# Shaping a minibinder against fructose-6-phosphate aldolase

Target, a Bacteroidota fructose-6-phosphate aldolase (possibly one domain): MYILKTKGTAKIPDYVQIRDAEFILSSHFTLKEMNASLSRNGMAKYKDRLMGIINDLPFGELKQFDL

Starting minibinder, 79 residues: SSAYEDVISRALEEADKAVNAGEKNIEITIEEKELKGEPVDEDDVKELAEHVELLLMQKADIIVKKAGGKYKVTFNIIN

Predicted starting complex, target first:
């Protein structure tokens, strides 16, 4: 799976995107909505691990990871 | 979420599907009414399109044209 954190602008928020192993967009949410977005459905089990990855990830750096 | 967030989400989903289908020239239409009265010009739409390009993880030439209350955004994917 892949994760990317993107830096916004004055009018565009910071985003997180998650892609599956086939590079298909799985999730896309604002950084400010991270807690709520990771609590929903198929990601709730991995929430603490994903939050740790997202918080440590530099903006613009694509990270490959396994759950 | 803001009107910008909604437009970015739609534009990304449309463009990502087109990229995954192998398209190299992707056109997204943004209507001024989707921006819900926020002050926007072509430069703001260009900035939004550049952010969508970043989210696509693709290099593209981006063309923005305004006509008749619509913005036509073209992504020409560069290998």
């Amino acid at each position: 799976m892949y994760i990317l954190k993107t830096k916004g602008t004055a009018k565009i928020p910071d985003y997180v995107q998650i892609r599956d192993a086939e590079f298909i967009l799985s999730s896309h949410f604002t950084l400010k909505e991270m807690n709520a977005s990771l609590s929903r459905n198929g990601m709730a089990k991995y929430k603490d691990r994903l939050m740790g990855i997202i918080n440590d990830l530099p903006f613009g750096e694509l990270k490959q990871f396994d759950l | 979420s803001s009107a910008y967030e909604d437009v970015i989400s739609r534009a990304l989903e449309e463009a990502d599907k087109a990229v995954n289908a192998g398209e190299k020239n992707i056109e997204i239409t943004i209507e001024e009414k989707e921006l819900k009265g926020e002050p926007v010009d072509e430069d703001d739409v260009k900035e939004l399109a550049e952010h969508v390009e970043l989210l696509l993880m693709q290099k593209a030439d981006i063309i923005v044209k305004k006509a008749g209350g619509k913005y036509k955004v073209t992504f020409n994917i560069i290998n």

Two binder helices lie across the target's strands, meeting target Thr6, Tyr15, Gln17, Arg19 and His28. A target loop presents Thr9, Lys11 and Ile12, while target Leu4, Phe23 and Leu62 form a hydrophobic patch. All structures and outcomes here come from a prediction model, and real binding may differ.

Each design mutates the template, meaning the best binder so far.

## The central strands and hydrophobic patch

Q: Binder His51 hydrogen-bonds to target Thr6 and rests against Ile12. How does H51R fare against the template?

A: It is predicted to fare far worse, with no reliable placement on the target. Arginine may be too long for the space histidine occupies.

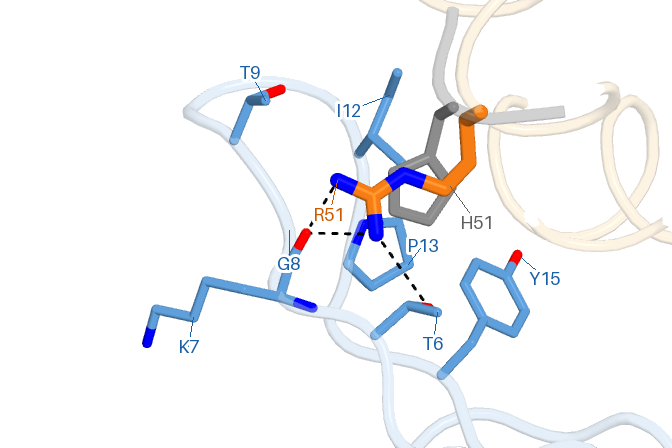
H51R near target Thr6, Ile12 and Tyr15, with the old side chain gray, the new one orange and target residues blue. These views use one predicted model apiece and draw its polar contacts as dashes; the text goes by what most predictions agree on, which may be fewer bonds.

Q: Binder Met57, in a loop, covers target Leu4, Phe23 and Leu62. Does M57I compromise binding?

A: No, predicted binding is much stronger, and this becomes the template. Ile57 touches the same three residues, although binder Leu54 eases off target Thr6. A less flexible, branched side chain may settle onto this patch at a lower entropic cost.

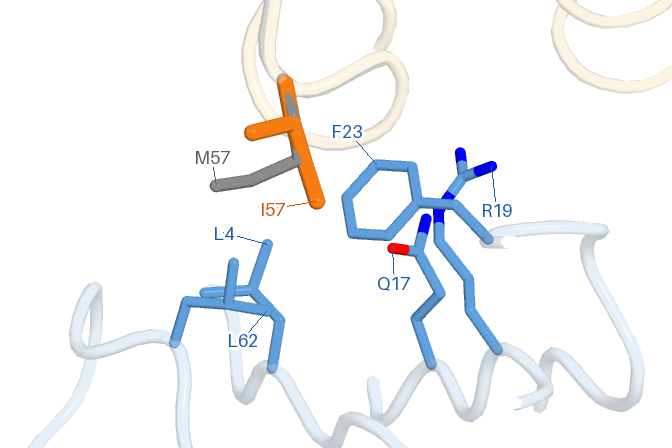
M57I beside target Leu4, Phe23 and Leu62.

## The Lys11 loop and the Arg19 side

Q: Binder Glu47, on helix 2, hydrogen-bonds to target Thr9 and contacts Ile12. Does E47A outperform the template?

A: No, it underperforms in the model. Alanine only grazes target Ile12, and the missing hydrogen bond is a likely cost.

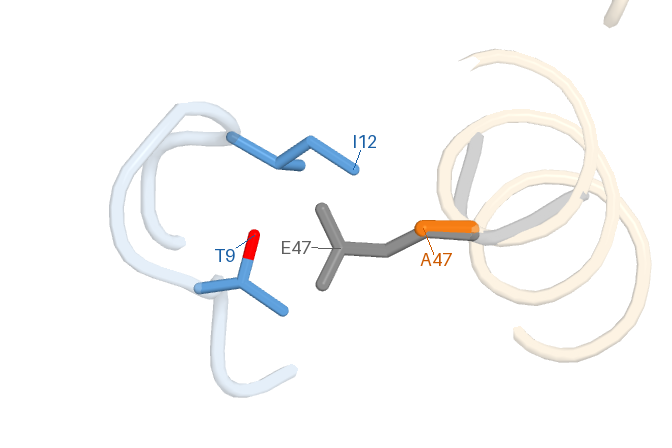
E47A beside target Thr9 and Ile12.

Q: On binder helix 1, Tyr4 lies against target Lys11 and Ile12, and Asp16 forms a salt bridge with target Arg19. After Y4Q and D16Y, does the binder attach better?

A: No, it is expected to attach far less well, and no dependable complex emerges. Losing aromatic packing, the charge pair or both could be responsible.

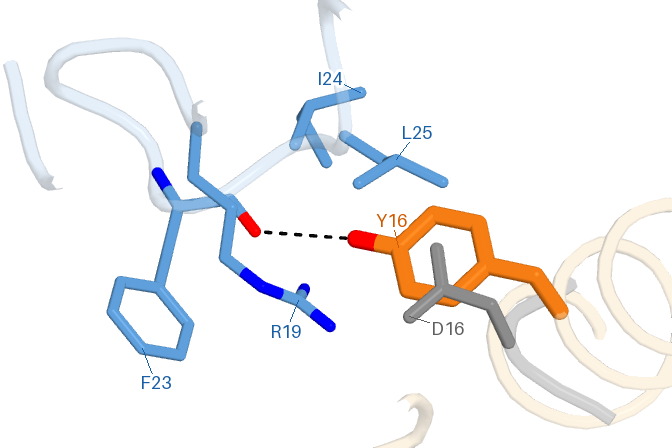
D16Y near target Arg19, Phe23 and Leu25.

Q: Binder Asp44, on helix 2, forms a salt bridge with target Lys11. How does D44L fare?

A: It fares worse in the prediction. Leucine hardly reaches Lys11, and hydrogen bonds from binder Pro39 and His51 disappear, though binder Leu48 gains contact with target Ile12. The charge pair probably helps position the target loop.

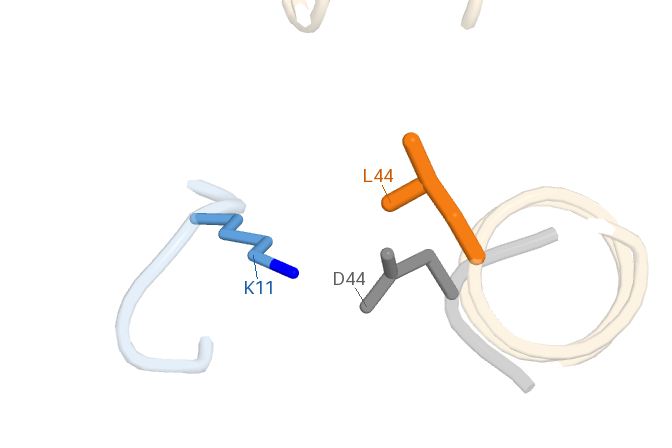
D44L beside target Lys11.

## Where the helices cross the strands

Q: Binder Ser9 brushes target His28, while binder His51 meets target Thr6, Ile12 and Tyr15. Do S9N and H51P compromise binding?

A: Yes, predicted binding suffers severely, with no trustworthy bound arrangement. Proline removes histidine's hydrogen-bonding ring and probably distorts helix 2, but S9N may contribute too.

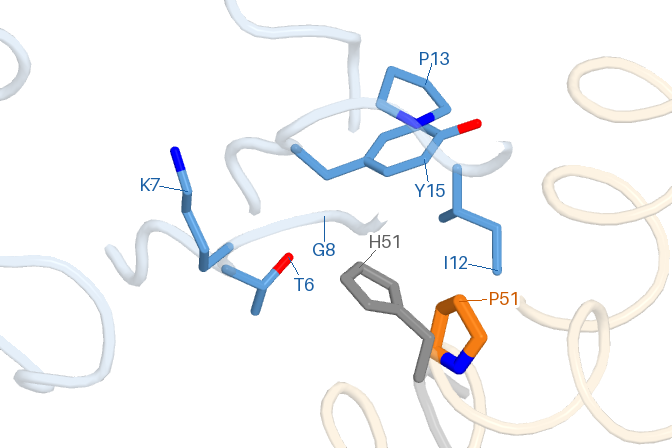
H51P near target Thr6, Ile12 and Tyr15.

Q: Binder Leu12 sits on target Leu25 and His28, and binder Leu54 skims target Leu4 and Thr6. Does L12M with L54A outperform the template?

A: No, it is predicted to underperform by a wide margin. Met12 keeps His28 but loses Leu25, Ala54 makes no lasting contact, and binder His51 loses its hydrogen bond to Thr6. Thinner hydrophobic packing may loosen both helices, though neither mutation can be singled out.

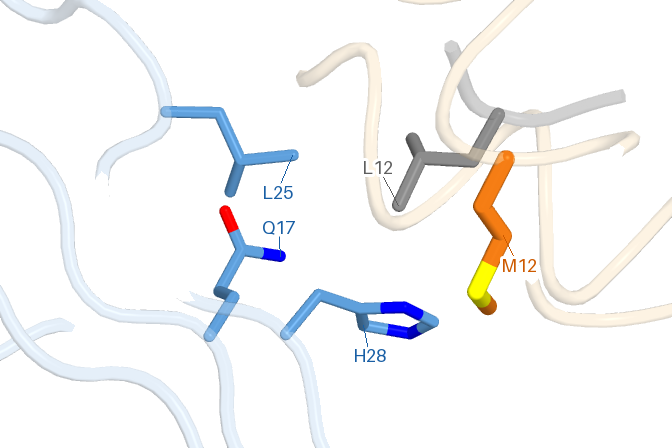
L12M near target Gln17, Leu25 and His28.

Q: Binder Leu12 contacts target Leu25 and His28, one turn from binder Asp16 and its bridge to target Arg19. After L12F and D16W, does the binder attach better?

A: No, modelled attachment is far poorer. Phe12 keeps both partners, and Trp16 spreads over target Arg19, Ile24 and Leu25. The added packing may not repay the lost salt bridge, or the two rings may crowd the site.

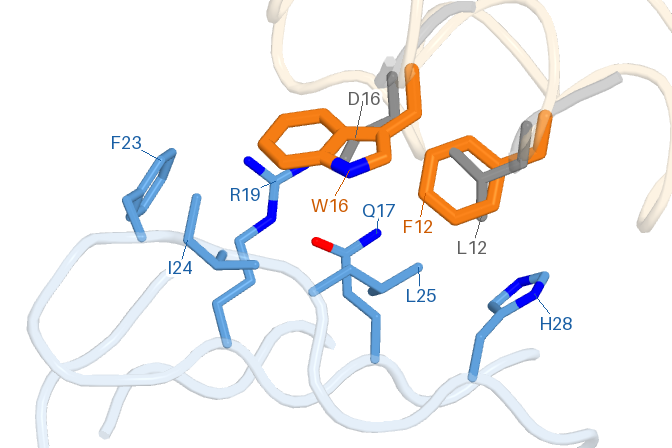
L12F and D16W near target Arg19, Ile24, Leu25 and His28.

Q: Binder Ser9 lightly touches target His28, and binder His51 contacts target Thr6, Ile12 and Tyr15. How does S9A with H51Q fare?

A: It is predicted to fare worse. Gln51 preserves the Thr6 hydrogen bond and Ile12 contact but loses packing against Thr6 and Tyr15, while Ala9 has no stable partner. Histidine's ring may matter beyond its hydrogen bond, although S9A could share the blame.

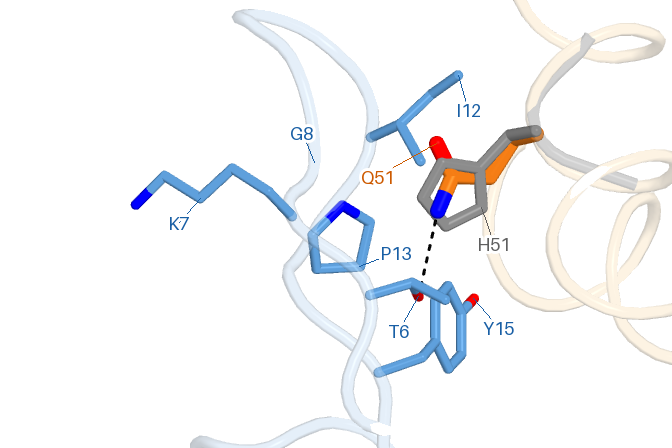
H51Q near target Thr6, Ile12 and Tyr15.

Q: Binder Tyr4 leans on target Lys11 and Ile12, and binder Asp16 pairs with target Arg19. Do Y4Q and D16F compromise binding?

A: Yes, computed binding is much weaker. The binder shifts, Gln4 holds no steady contact, and Phe16 lands on target Leu25, Ser27 and His28. Binder Leu12 and Leu54 gain contacts, but binder Glu5 leaves target Pro13 and Thr30. One or both original residues may keep helix 1 aligned.

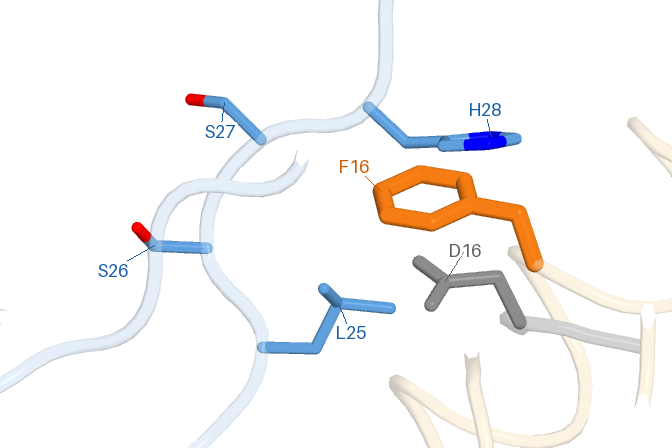
D16F near target Leu25, Ser27 and His28, with the old binder laid onto the new pose.

## Along helix 2

Q: Binder Asp44 pairs with target Lys11. Binder Leu55 contacts target Thr6 and His28, and its backbone hydrogen-bonds to target Gln17 and Arg19. Does D44E with L55I outperform the template?

A: No, it is expected to underperform. The salt bridge and position 55's backbone bonds survive, but Ile55 loses Thr6, and binder Pro39 and Glu47 lose their hydrogen bonds to the target loop. A longer acid or a side chain branched nearer the backbone may disturb the fit.

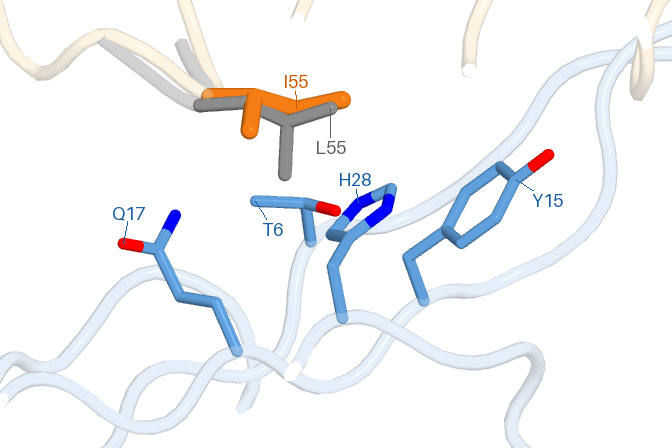
L55I near target Thr6, Gln17 and His28.

Q: Binder Glu47 hydrogen-bonds to target Thr9, and binder Leu55 rests on target Thr6 and His28. After E47A and L55M, does the binder attach better?

A: Yes, it is predicted to attach better, and both mutations enter the template. Ala47 only grazes target Ile12, while Met55 keeps Thr6 and its backbone bonds and trades His28 for target Tyr15. Binder His51 gains a hydrogen bond to the target Lys7 backbone, and binder Glu13 meets His28. Since E47A alone is unfavorable, L55M likely supplies the gain, perhaps because flexible methionine can reach the aromatic ring.

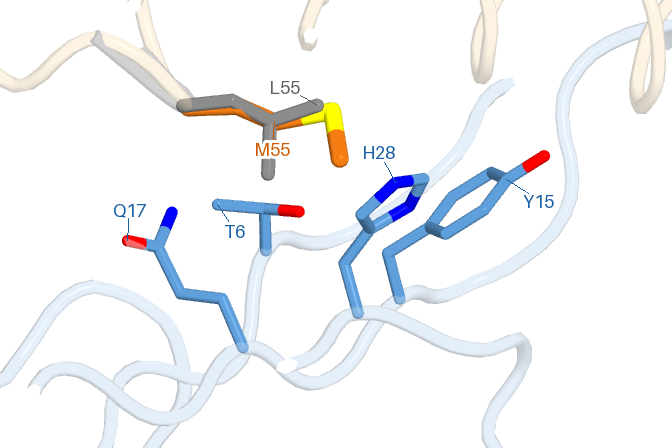
L55M near target Thr6, Tyr15 and His28.

Q: Binder Leu48 just reaches target Ile12, and binder Leu56 just reaches target Arg19. How does L48F with L56M fare?

A: It fares worse in the model. Phe48 presses on Ile12, Met56 stays marginal, and binder Leu54 regains target Thr6, but binder His51 loses its bond to target Lys7. The larger ring may nudge the loop, though the mutations are not tested separately.

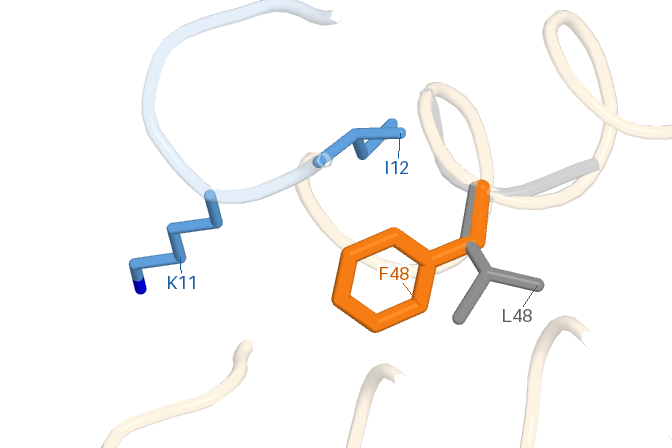
L48F beside target Lys11 and Ile12.

## Around target Ile12 and Phe23

Q: Binder Tyr4 contacts target Lys11 and Ile12, and binder Ile8 contacts target Ile12 and Tyr15. Do Y4M and I8L compromise binding?

A: No, they strengthen predicted binding, and both are carried forward. Met4 only brushes the loop, while Leu8 keeps both partners. Binder Leu48 gains packing with Ile12, and binder His51 with Tyr15. Together the mutations may let helix 2 settle closer.

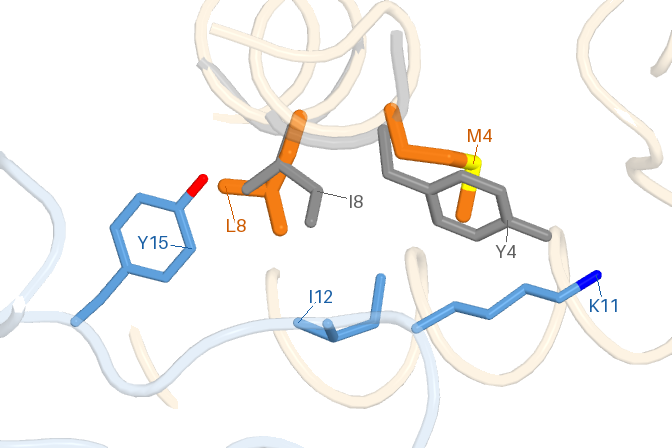
I8L and Y4M near target Lys11, Ile12 and Tyr15.

Q: Binder Ile57 spans target Leu4, Phe23 and Leu62. Does I57V outperform the template?

A: No, they are predicted to perform alike, so the template stays. Val57 retains only Phe23, and binder Leu8 and Leu48 lose target Ile12. The contacts do not explain why these losses are tolerated.

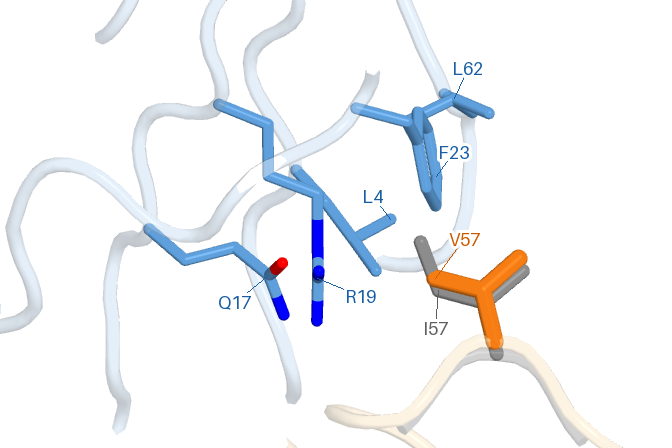
I57V beside target Leu4, Phe23 and Leu62.

Q: Binder Asp44 bridges to target Lys11, and binder Ala47 skims target Thr9 and Ile12. After D44E and A47S, does the binder attach better?

A: No, predicted attachment is far weaker. Glu44 keeps the bridge, but Ser47 finds no steady partner. Binder Glu5, Leu8 and Ser9 lose interactions with target Thr30, Ile12 and His28, respectively. The local contacts explain little, so the effect may be transmitted to helix 1.

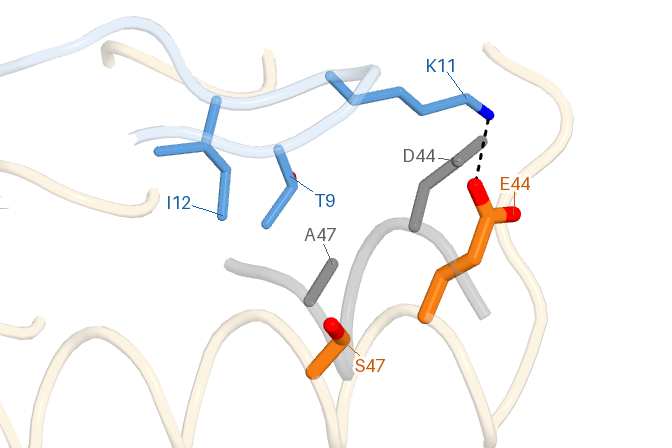
D44E and A47S near target Thr9, Lys11 and Ile12.

## The whole interface

The best design combines Y4M, I8L, E47A, L55M and M57I, and is predicted to bind far better than the start, with a confidently modelled interface.

Its sequence: SSAMEDVLSRALEEADKAVNAGEKNIEITIEEKELKGEPVDEDDVKALAEHVELMLIQKADIIVKKAGGKYKVTFNIIN

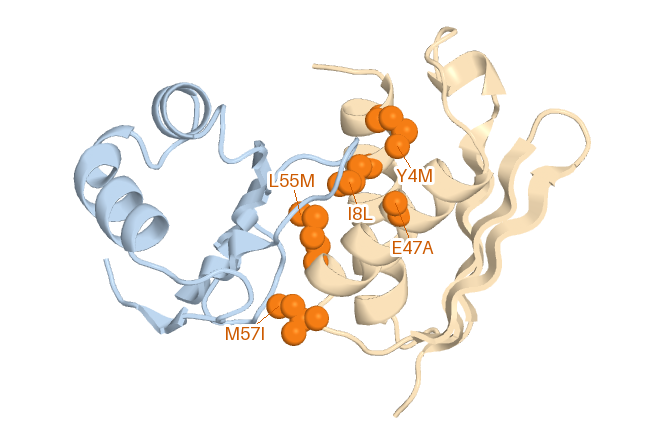
The final complex, with the target pale blue, the binder pale orange and side chains that differ from the start as orange spheres.

The predictions favor a hydrophobic binder face: leucines at 8 and 12 over target Ile12, Tyr15, Leu25 and His28, methionine at 55 against target Thr6 and Tyr15, and isoleucine or valine at 57 beside target Phe23. They also favor keeping binder His51 for its hydrogen bonds and ring packing, and Asp44 opposite target Lys11. Binder Asp16 opposite target Arg19 looks useful too, although it, like positions 8 and 12, changes only in paired mutations. The hydrogen bond to target Thr9 can be spared when binder Met55 is present.

The predictions disfavor arginine at binder position 51 and leucine at 44. With less certainty, because the evidence comes from pairs, they also argue against proline or glutamine at 51, glutamate at 44, glutamine at 4, isoleucine at 55, and aromatic bulk at 12, 16 or 48.